The target is a rhodanese-related sulfurtransferase from the Terrabacteria group, or possibly one domain of it: MSILADIQKWYASNCDGEWEHGFGITINTLDNPGWSVTINLKDTNLEGKNFEPFQNEASEERWIYCSVEENKFRGAGDETKLEEILKVFLDWAFVAKRRLVETARTAH

The starting binder is a nanobody (VHH) of 116 residues: EVQLVESGGGLVQAGGSLGLSCSASGFLLAIRDVGWYRQAPGKQREFVARISNRGSTDYADTVKGRFTISRDNAKNTVYLQMNSLKPEDTAVYYCSSLLADFVRYWGQGTLVTVSS

Backbone model:
Amino acid sequence: MSILADIQKWYASNCDGEWEHGFGITINTLDNPGWSVTINLKDTNLEGKNFEPFQNEASEERWIYCSVEENKFRGAGDETKLEEILKVFLDWAFVAKRRLVETARTAH
Amino acid sequence: EVQLVESGGGLVQAGGSLGLSCSASGFLLAIRDVGWYRQAPGKQREFVARISNRGSTDYADTVKGRFTISRDNAKNTVYLQMNSLKPEDTAVYYCSSLLADFVRYWGQGTLVTVSS
């Protein structure tokens, strides 16, 4: 399923008549140039979920930064990074926690 | 690990000049807006100068024409040149960097004292 379709599915699954009025997903351009993405996590199943900041600042022209702060996912990147920012979010949002003990017992 | 480090503070006579530096490690200043703020004892921190990631500058009215902000992206450093200093410029000067409205880092500050 495409990144665009998965973002739409995640957004739709959180629409409950209240959450979406807080501007659940915001995508802007930056004058760097670049992209900025903010996703509201409050009252979602991602609230409080740990996120390791993602940073790759290879050059002034090619860079990405993603973090979770104050119940918001926030990503920024150069003009080629919109899809990658969304993929970083989706990969984190849809990763099920695996119990290490159960995984070890079934990995034969 | 990320750090912003100010340097160049000190004691200077009124009418004199002083240059401050703000250097970053662990992240690129080139993609960020960088600002200088100051705080005198017993007062609130106030805006001094800002340079955008594209090089646009903005200054507080109290320092226009006397202070100049600049950046050297190759050195990952932002500068504040302070001329025609007055005793009321005495403060701890802080550097701050901001990525896309949300990732703000602060330096520890450098003291500037302007004597009459």

The site combines a stretch of the target's strands with loop residues D31, N32 and E60. The nanobody's CDR1 lies against target Q55, E57, S59 and E60 and reaches N32 and W63. CDR2 meets target D31 and N32, while CDR3 covers target L30, W63, Y65 and R74 through A76.

All structures here are computer models, and their effects on binding are predicted, not measured. Every substitution is in the binder, and numbering is sequential along each chain. Each variant is made from, and compared with, the current lead, which at first is the starting design.

## Variant 1: A30S/N53T/F102I

A30S/N53T/F102I is disfavored by the calculation. In CDR1, S30 touches target E60 as alanine does. In CDR2, T53 stays against target N32 but lacks the asparagine's hydrogen bond to D31. In CDR3, I102 retains target Y65 and R74 but gives up G75 and A76, which the longer phenylalanine reaches. Binder D101 gains a backbone hydrogen bond to target R74. The lost contacts may outweigh this gain, but no single substitution can be blamed.

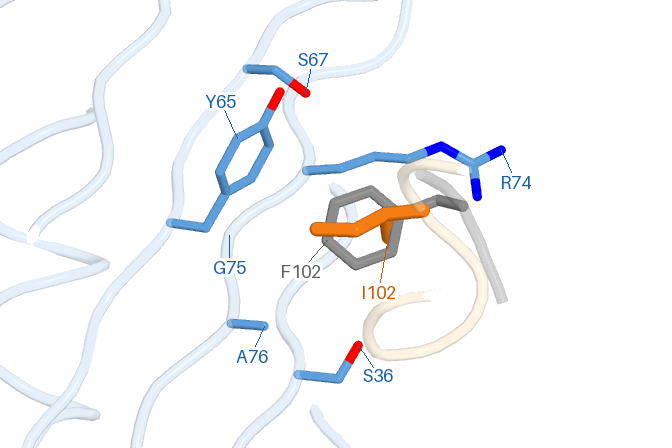
F102I near target Y65, R74, G75 and A76, with the old side chain in gray, the new one in orange and target residues in blue. Throughout, dashed lines are the polar contacts of just the one model drawn; the text goes by what most predictions agree on, which may be fewer bonds.

## Variant 2: R54Y

With R54Y, the nanobody is far less likely to bind, by the model. The CDR2 arginine lies against target D31 and hydrogen-bonds to the backbone of D31 and N32. Tyrosine has neither its positive charge nor its flexible reach, which may matter beside this acidic loop. The variant cannot be placed reliably on the target.

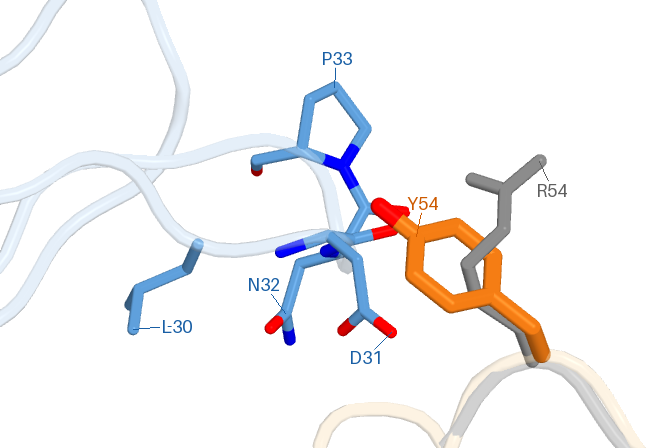
R54Y laid onto the lead's pose, near target D31 and N32.

## Variant 3: D101P

The calculation strongly disfavors D101P. Binder D101 only grazes target R74, so lost contact hardly explains why the model finds no dependable binding mode. Proline removes a backbone NH and restricts the chain, and it may distort CDR3 between residues that do engage the target.

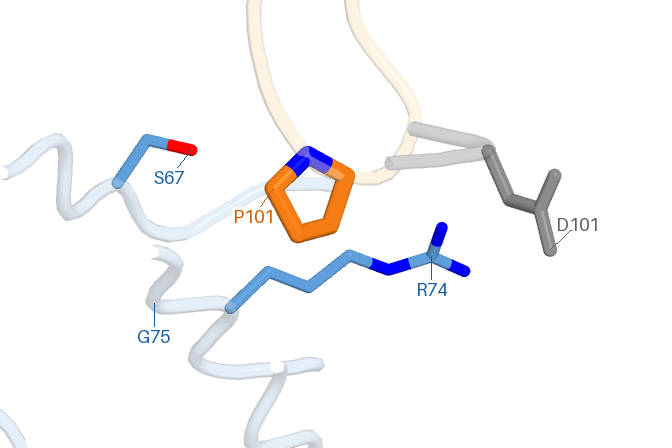
D101P laid onto the lead's pose, near target S67, R74 and G75.

## Variant 4: G26T/F102S/V103P

G26T/F102S/V103P is also strongly disfavored, and its placement is uncertain. In the lead, G26 of CDR1 makes a backbone hydrogen bond to target Q55, F102 covers target Y65 and R74 through A76, and V103 rests against Y65. Serine removes an aromatic ring and proline constrains the backbone beside it. Either could undermine CDR3, but this variant does not separate the effects.

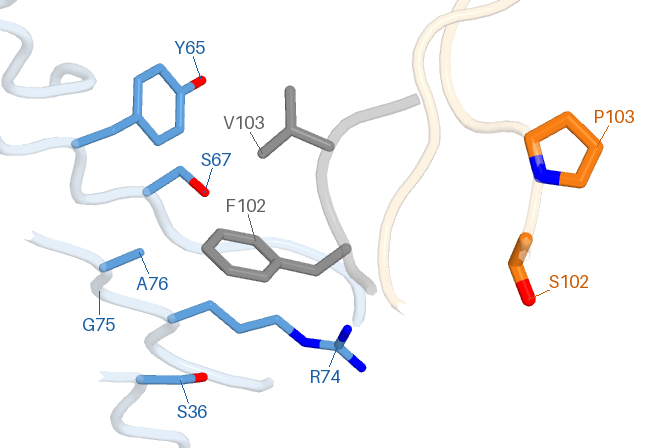
F102S and V103P laid onto the lead's pose, near target Y65, R74, G75 and A76.

## Variant 5: G26T

On its own, G26T leaves the prediction essentially unchanged. The backbone hydrogen bond to target Q55 fades to a marginal contact, so that bond appears dispensable. The result also points to the CDR3 substitutions as the likely trouble in variant 4.

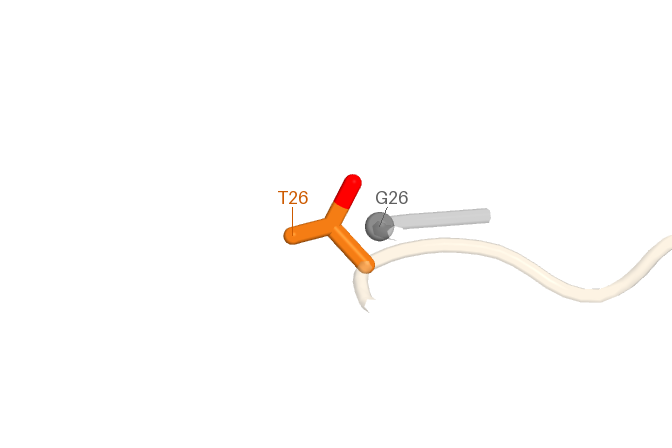
G26T, with no target residue close enough to be drawn.

## Variant 6: G26K

G26K is about as likely to bind as the current lead, by the model. Lysine keeps the backbone hydrogen bond to target Q55, and its side chain finds no partner. This position seems to sit at the rim of the interface, where very different side chains fit.

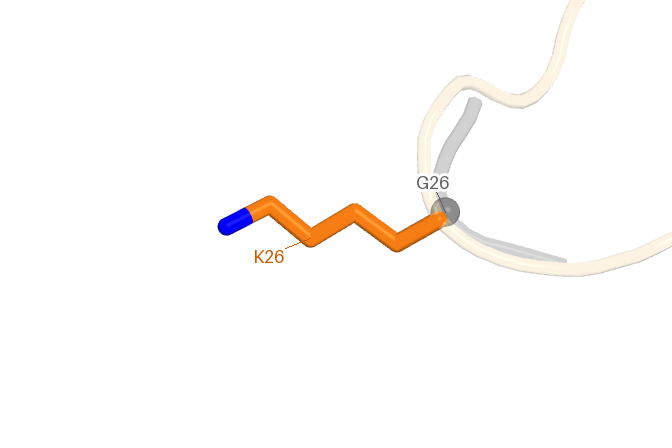
G26K, with no target residue near enough to appear.

## Variant 7: L99W

L99W makes binding much less likely in the model. In CDR3, L99 nestles against target W63 and Y65, a natural match between an aliphatic side chain and aromatic rings. The variant has no well-defined position on the target, perhaps because the large, rigid indole cannot fit the space that leucine occupies.

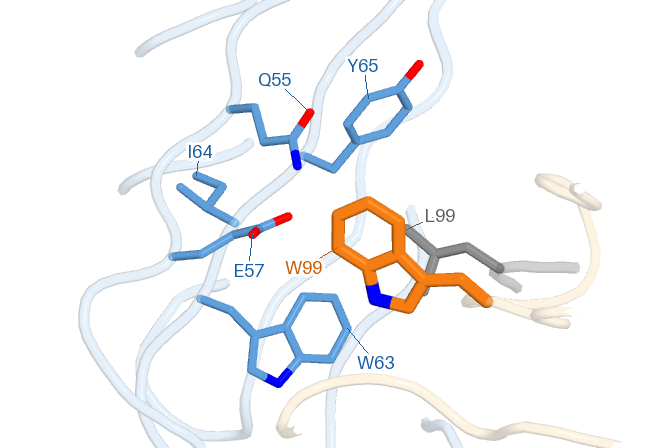
L99W near target E57, W63 and Y65.

## Variant 8: V103W

V103W is favored by the calculation and becomes the current lead. Valine touches only target Y65. Tryptophan keeps that contact, spreads across target R74, G75 and A76, and hydrogen-bonds to S67. Binder F102 gives up G75 and A76 as its neighbor takes them over.

The small target residues probably leave room for a broad ring, and the indole NH offers a hydrogen-bond donor that valine's side chain lacks. Tryptophan thus fares very differently at positions 99 and 103, although both face target Y65.

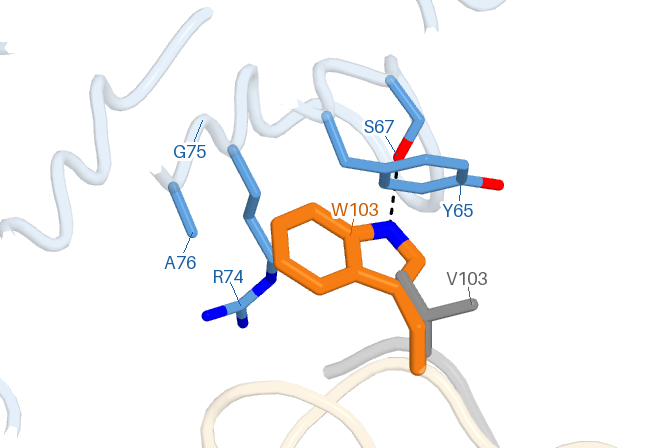
V103W near target Y65, S67, R74, G75 and A76.

## Variant 9: A100M

The calculation weighs heavily against A100M. The CDR3 alanine touches target L30, whereas methionine reaches S36 and A76 as well, and binder N53 gains a hydrogen bond to target N32. These added contacts do not explain the outcome. One possibility is crowding, since binder W103 already lies against target A76.

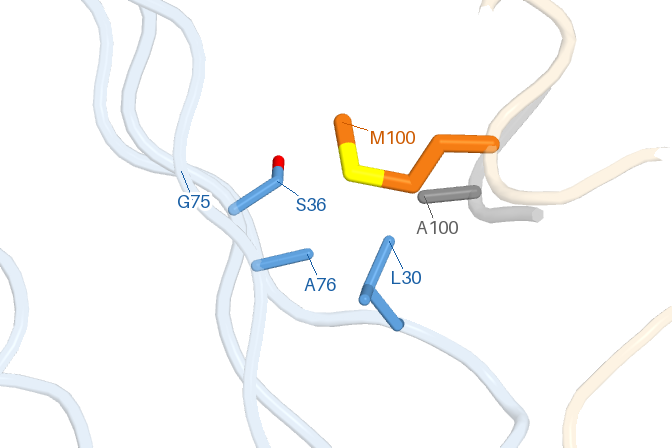
A100M near target L30, S36 and A76.

## Variant 10: N53D

N53D is far less likely to bind, by the model, and yields no trustworthy complex. In the current lead, N53 rests against target N32. Aspartate is nearly the same shape, but it replaces an amide donor with a negative charge close to target D31. Electrostatic repulsion is a plausible cause.

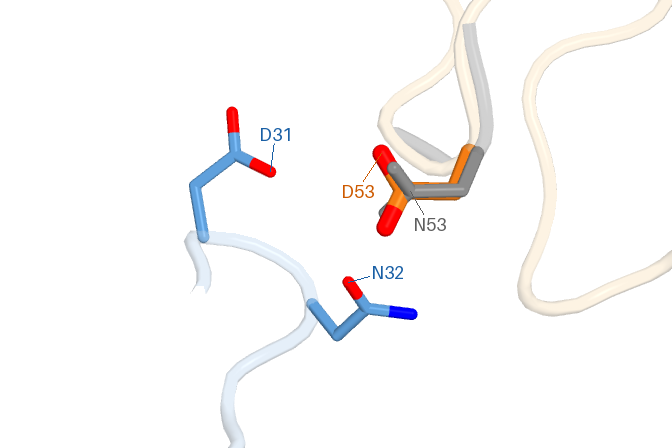
N53D laid onto the lead's pose, near target D31 and N32.

## Variant 11: R54S

R54S is strongly disfavored, with no settled binding mode. In the current lead, R54 lies against target D31 and forms a salt bridge with it, which the short, neutral serine cannot do. Both a large and a small uncharged replacement have now fared badly, suggesting that arginine's charge and reach matter more than bulk alone.

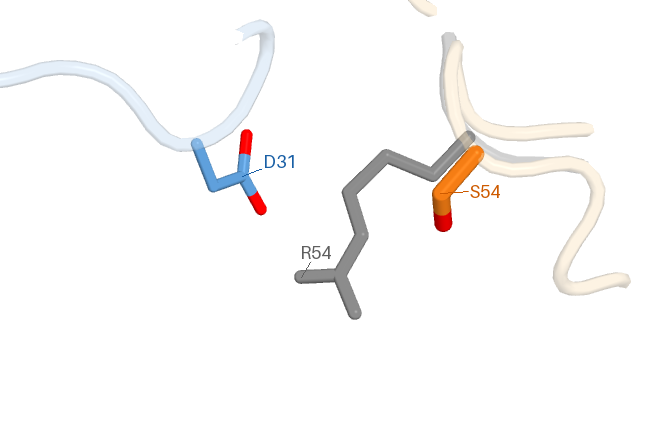
R54S laid onto the lead's pose, near target D31.

## Variant 12: L28F/F102Y/Y105N

By the model, L28F/F102Y/Y105N is more likely to bind, and it becomes the current lead, carrying W103 forward. In CDR1, F28 keeps the backbone hydrogen bond to target E57 and the contacts with E57 and S59, while extending to E60. In CDR3, Y102 stays against target R74 and adds a hydrogen bond to E69, an acidic partner well suited to its hydroxyl.

N105 makes no lasting contact, so the hydrogen bond from binder Y105 to target Y65 disappears, but binder R32 now bonds to Y65. Binder A100 loses touch with target L30. The improvement belongs to the set, since none of these substitutions is tested alone.

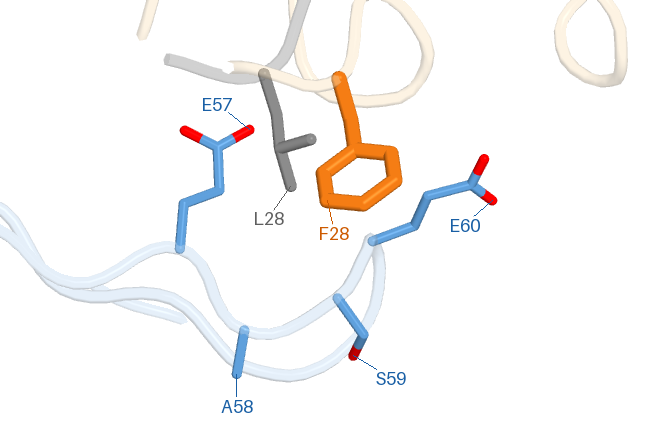
L28F near target E57, A58, S59 and E60.

## Variant 13: F28E

F28E is heavily disfavored by the calculation, which cannot position the variant with confidence. The phenylalanine lies across target E57, S59 and E60. Glutamate removes that nonpolar cover and would put a negative charge among acidic residues. Leucine and phenylalanine both fit here, so this patch seems to accept a hydrophobic side chain far more readily than another acid.

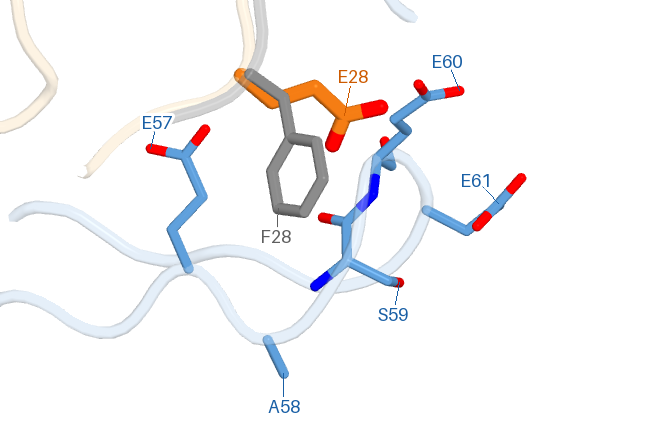
F28E laid onto the lead's pose, near target E57, S59, E60 and E61.

## Variant 14: N53H

The calculation is indifferent to N53H, so the lead keeps its asparagine. N53 touches target N32 and hydrogen-bonds to it, while histidine touches both D31 and N32 and bonds to D31 instead. Binder R54 regains its salt bridge to target D31, and binder I31 loses contact with target E57. These exchanges appear to balance. Like asparagine, and unlike aspartate, histidine can donate a side-chain hydrogen bond without bringing a negative charge.

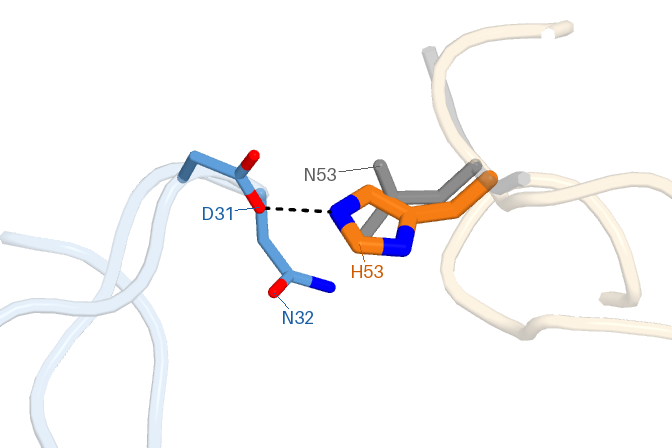
N53H near target D31 and N32.

## Variant 15: L99F

With L99F, predicted binding becomes much less likely. Phenylalanine meets target W63 and Y65 just as leucine does, so the contacts alone do not reveal the cause. Taken with L99W, the result suggests a space that suits a branched aliphatic side chain but not a larger, flat ring.

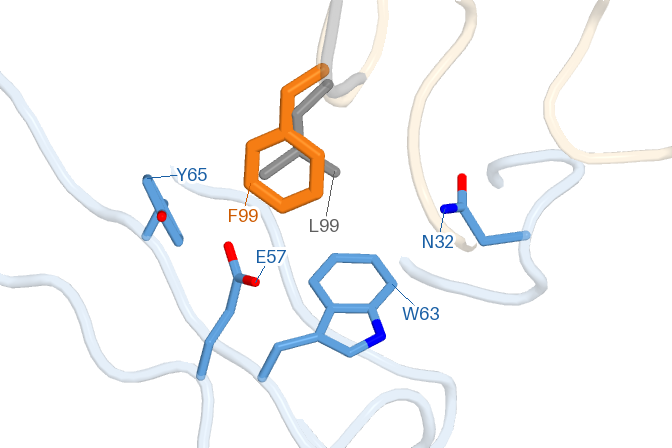
L99F near target E57, W63 and Y65.

## Variant 16: F27M

F27M is neither favored nor disfavored. Both side chains at this CDR1 position only brush target E57. Exchanging one hydrophobic residue for another apparently matters little so far out on the interface, and F27 is retained.

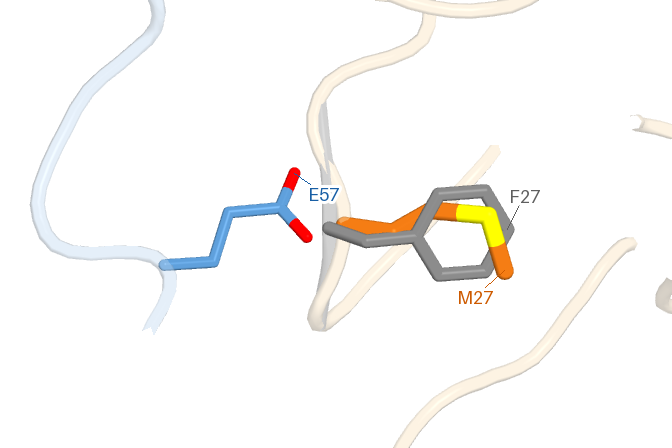
F27M near target E57.

## Variant 17: F27L/R32Y/N53T

F27L/R32Y/N53T is less likely to bind, by the model. L27 remains marginal at target E57. In CDR1, Y32 lies against target E57 and hydrogen-bonds to E57 and Y65, but cannot reproduce arginine's salt bridge to E57. T53 loses the hydrogen bond to target N32 and makes only faint contact with that loop.

Binder R54 gains a salt bridge to target D31, and binder A100 touches target L30 again. The losses at positions 32 and 53 are plausible causes, but neither is isolated. N53T also appears in the disfavored variant 1, there too in company.

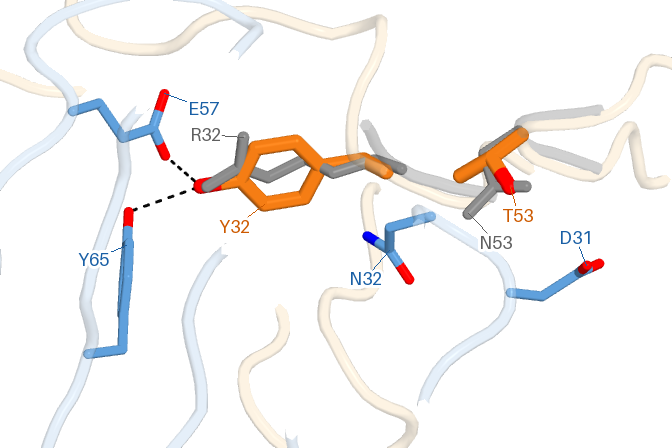
R32Y and N53T near target D31, N32, E57 and Y65.

## Variant 18: A30L

The calculation disfavors A30L. Leucine touches target E60 as alanine does and gains no new partner, so the contacts offer no clear explanation. Extra hydrophobic bulk may be awkward at this spot beside a charged loop residue.

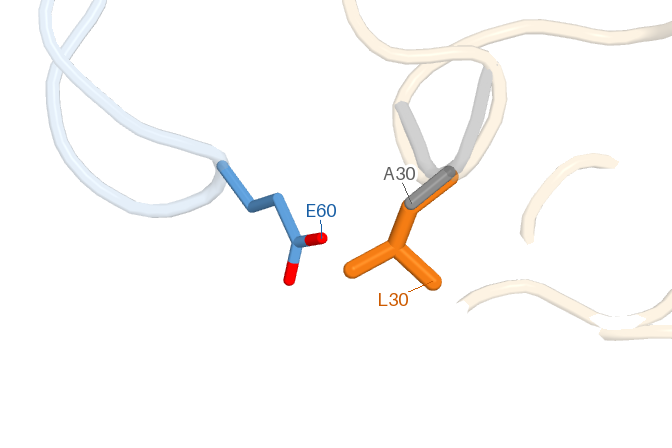
A30L near target E60.

## What the target wants

The best design is variant 12, which carries L28F/F102Y/V103W/Y105N. It has a confidently modelled interface and is predicted to be far more likely to bind than the starting nanobody.

Final sequence: EVQLVESGGGLVQAGGSLGLSCSASGFFLAIRDVGWYRQAPGKQREFVARISNRGSTDYADTVKGRFTISRDNAKNTVYLQMNSLKPEDTAVYYCSSLLADYWRNWGQGTLVTVSS

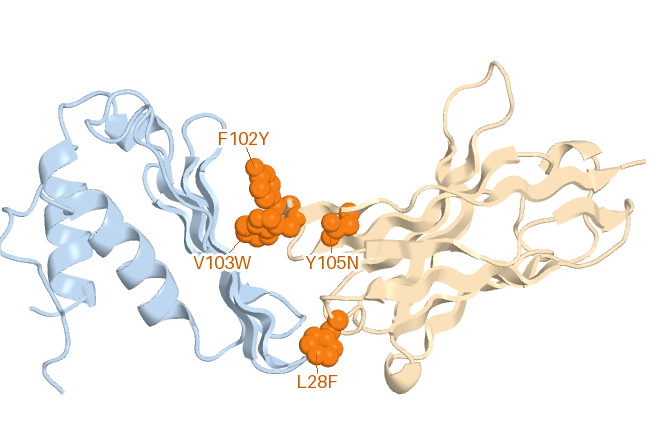
The final complex, with the target in pale blue, the binder in pale orange and the side chains that differ from the start as orange spheres.

In CDR3, the predictions favor tryptophan at 103, the only improvement traced to a single substitution. It covers target Y65, C66 and R74 through A76 and hydrogen-bonds to S67. They also favor leucine at 99 against target W63 and Y65, and alanine over methionine at 100. Tyrosine at 102, which meets target R74 and E69, is supported as part of a group.

Along the target's acidic surfaces, the predictions favor arginine at binder position 54 beside target D31, and asparagine or histidine at 53. CDR1 does best with a hydrophobic residue at 28 and alanine at 30. Binder R32 supplies a salt bridge to target E57, though it is never changed alone. Binder I31 contacts target N32, E57, E60 and W63, but is untested. Positions 26 and 27 tolerate the single substitutions tried.

The calculations argue against negative charge at binder positions 28 and 53, loss of arginine at 54, aromatic rings at 99, added bulk at 30 and 100, and proline at 101 and possibly 103.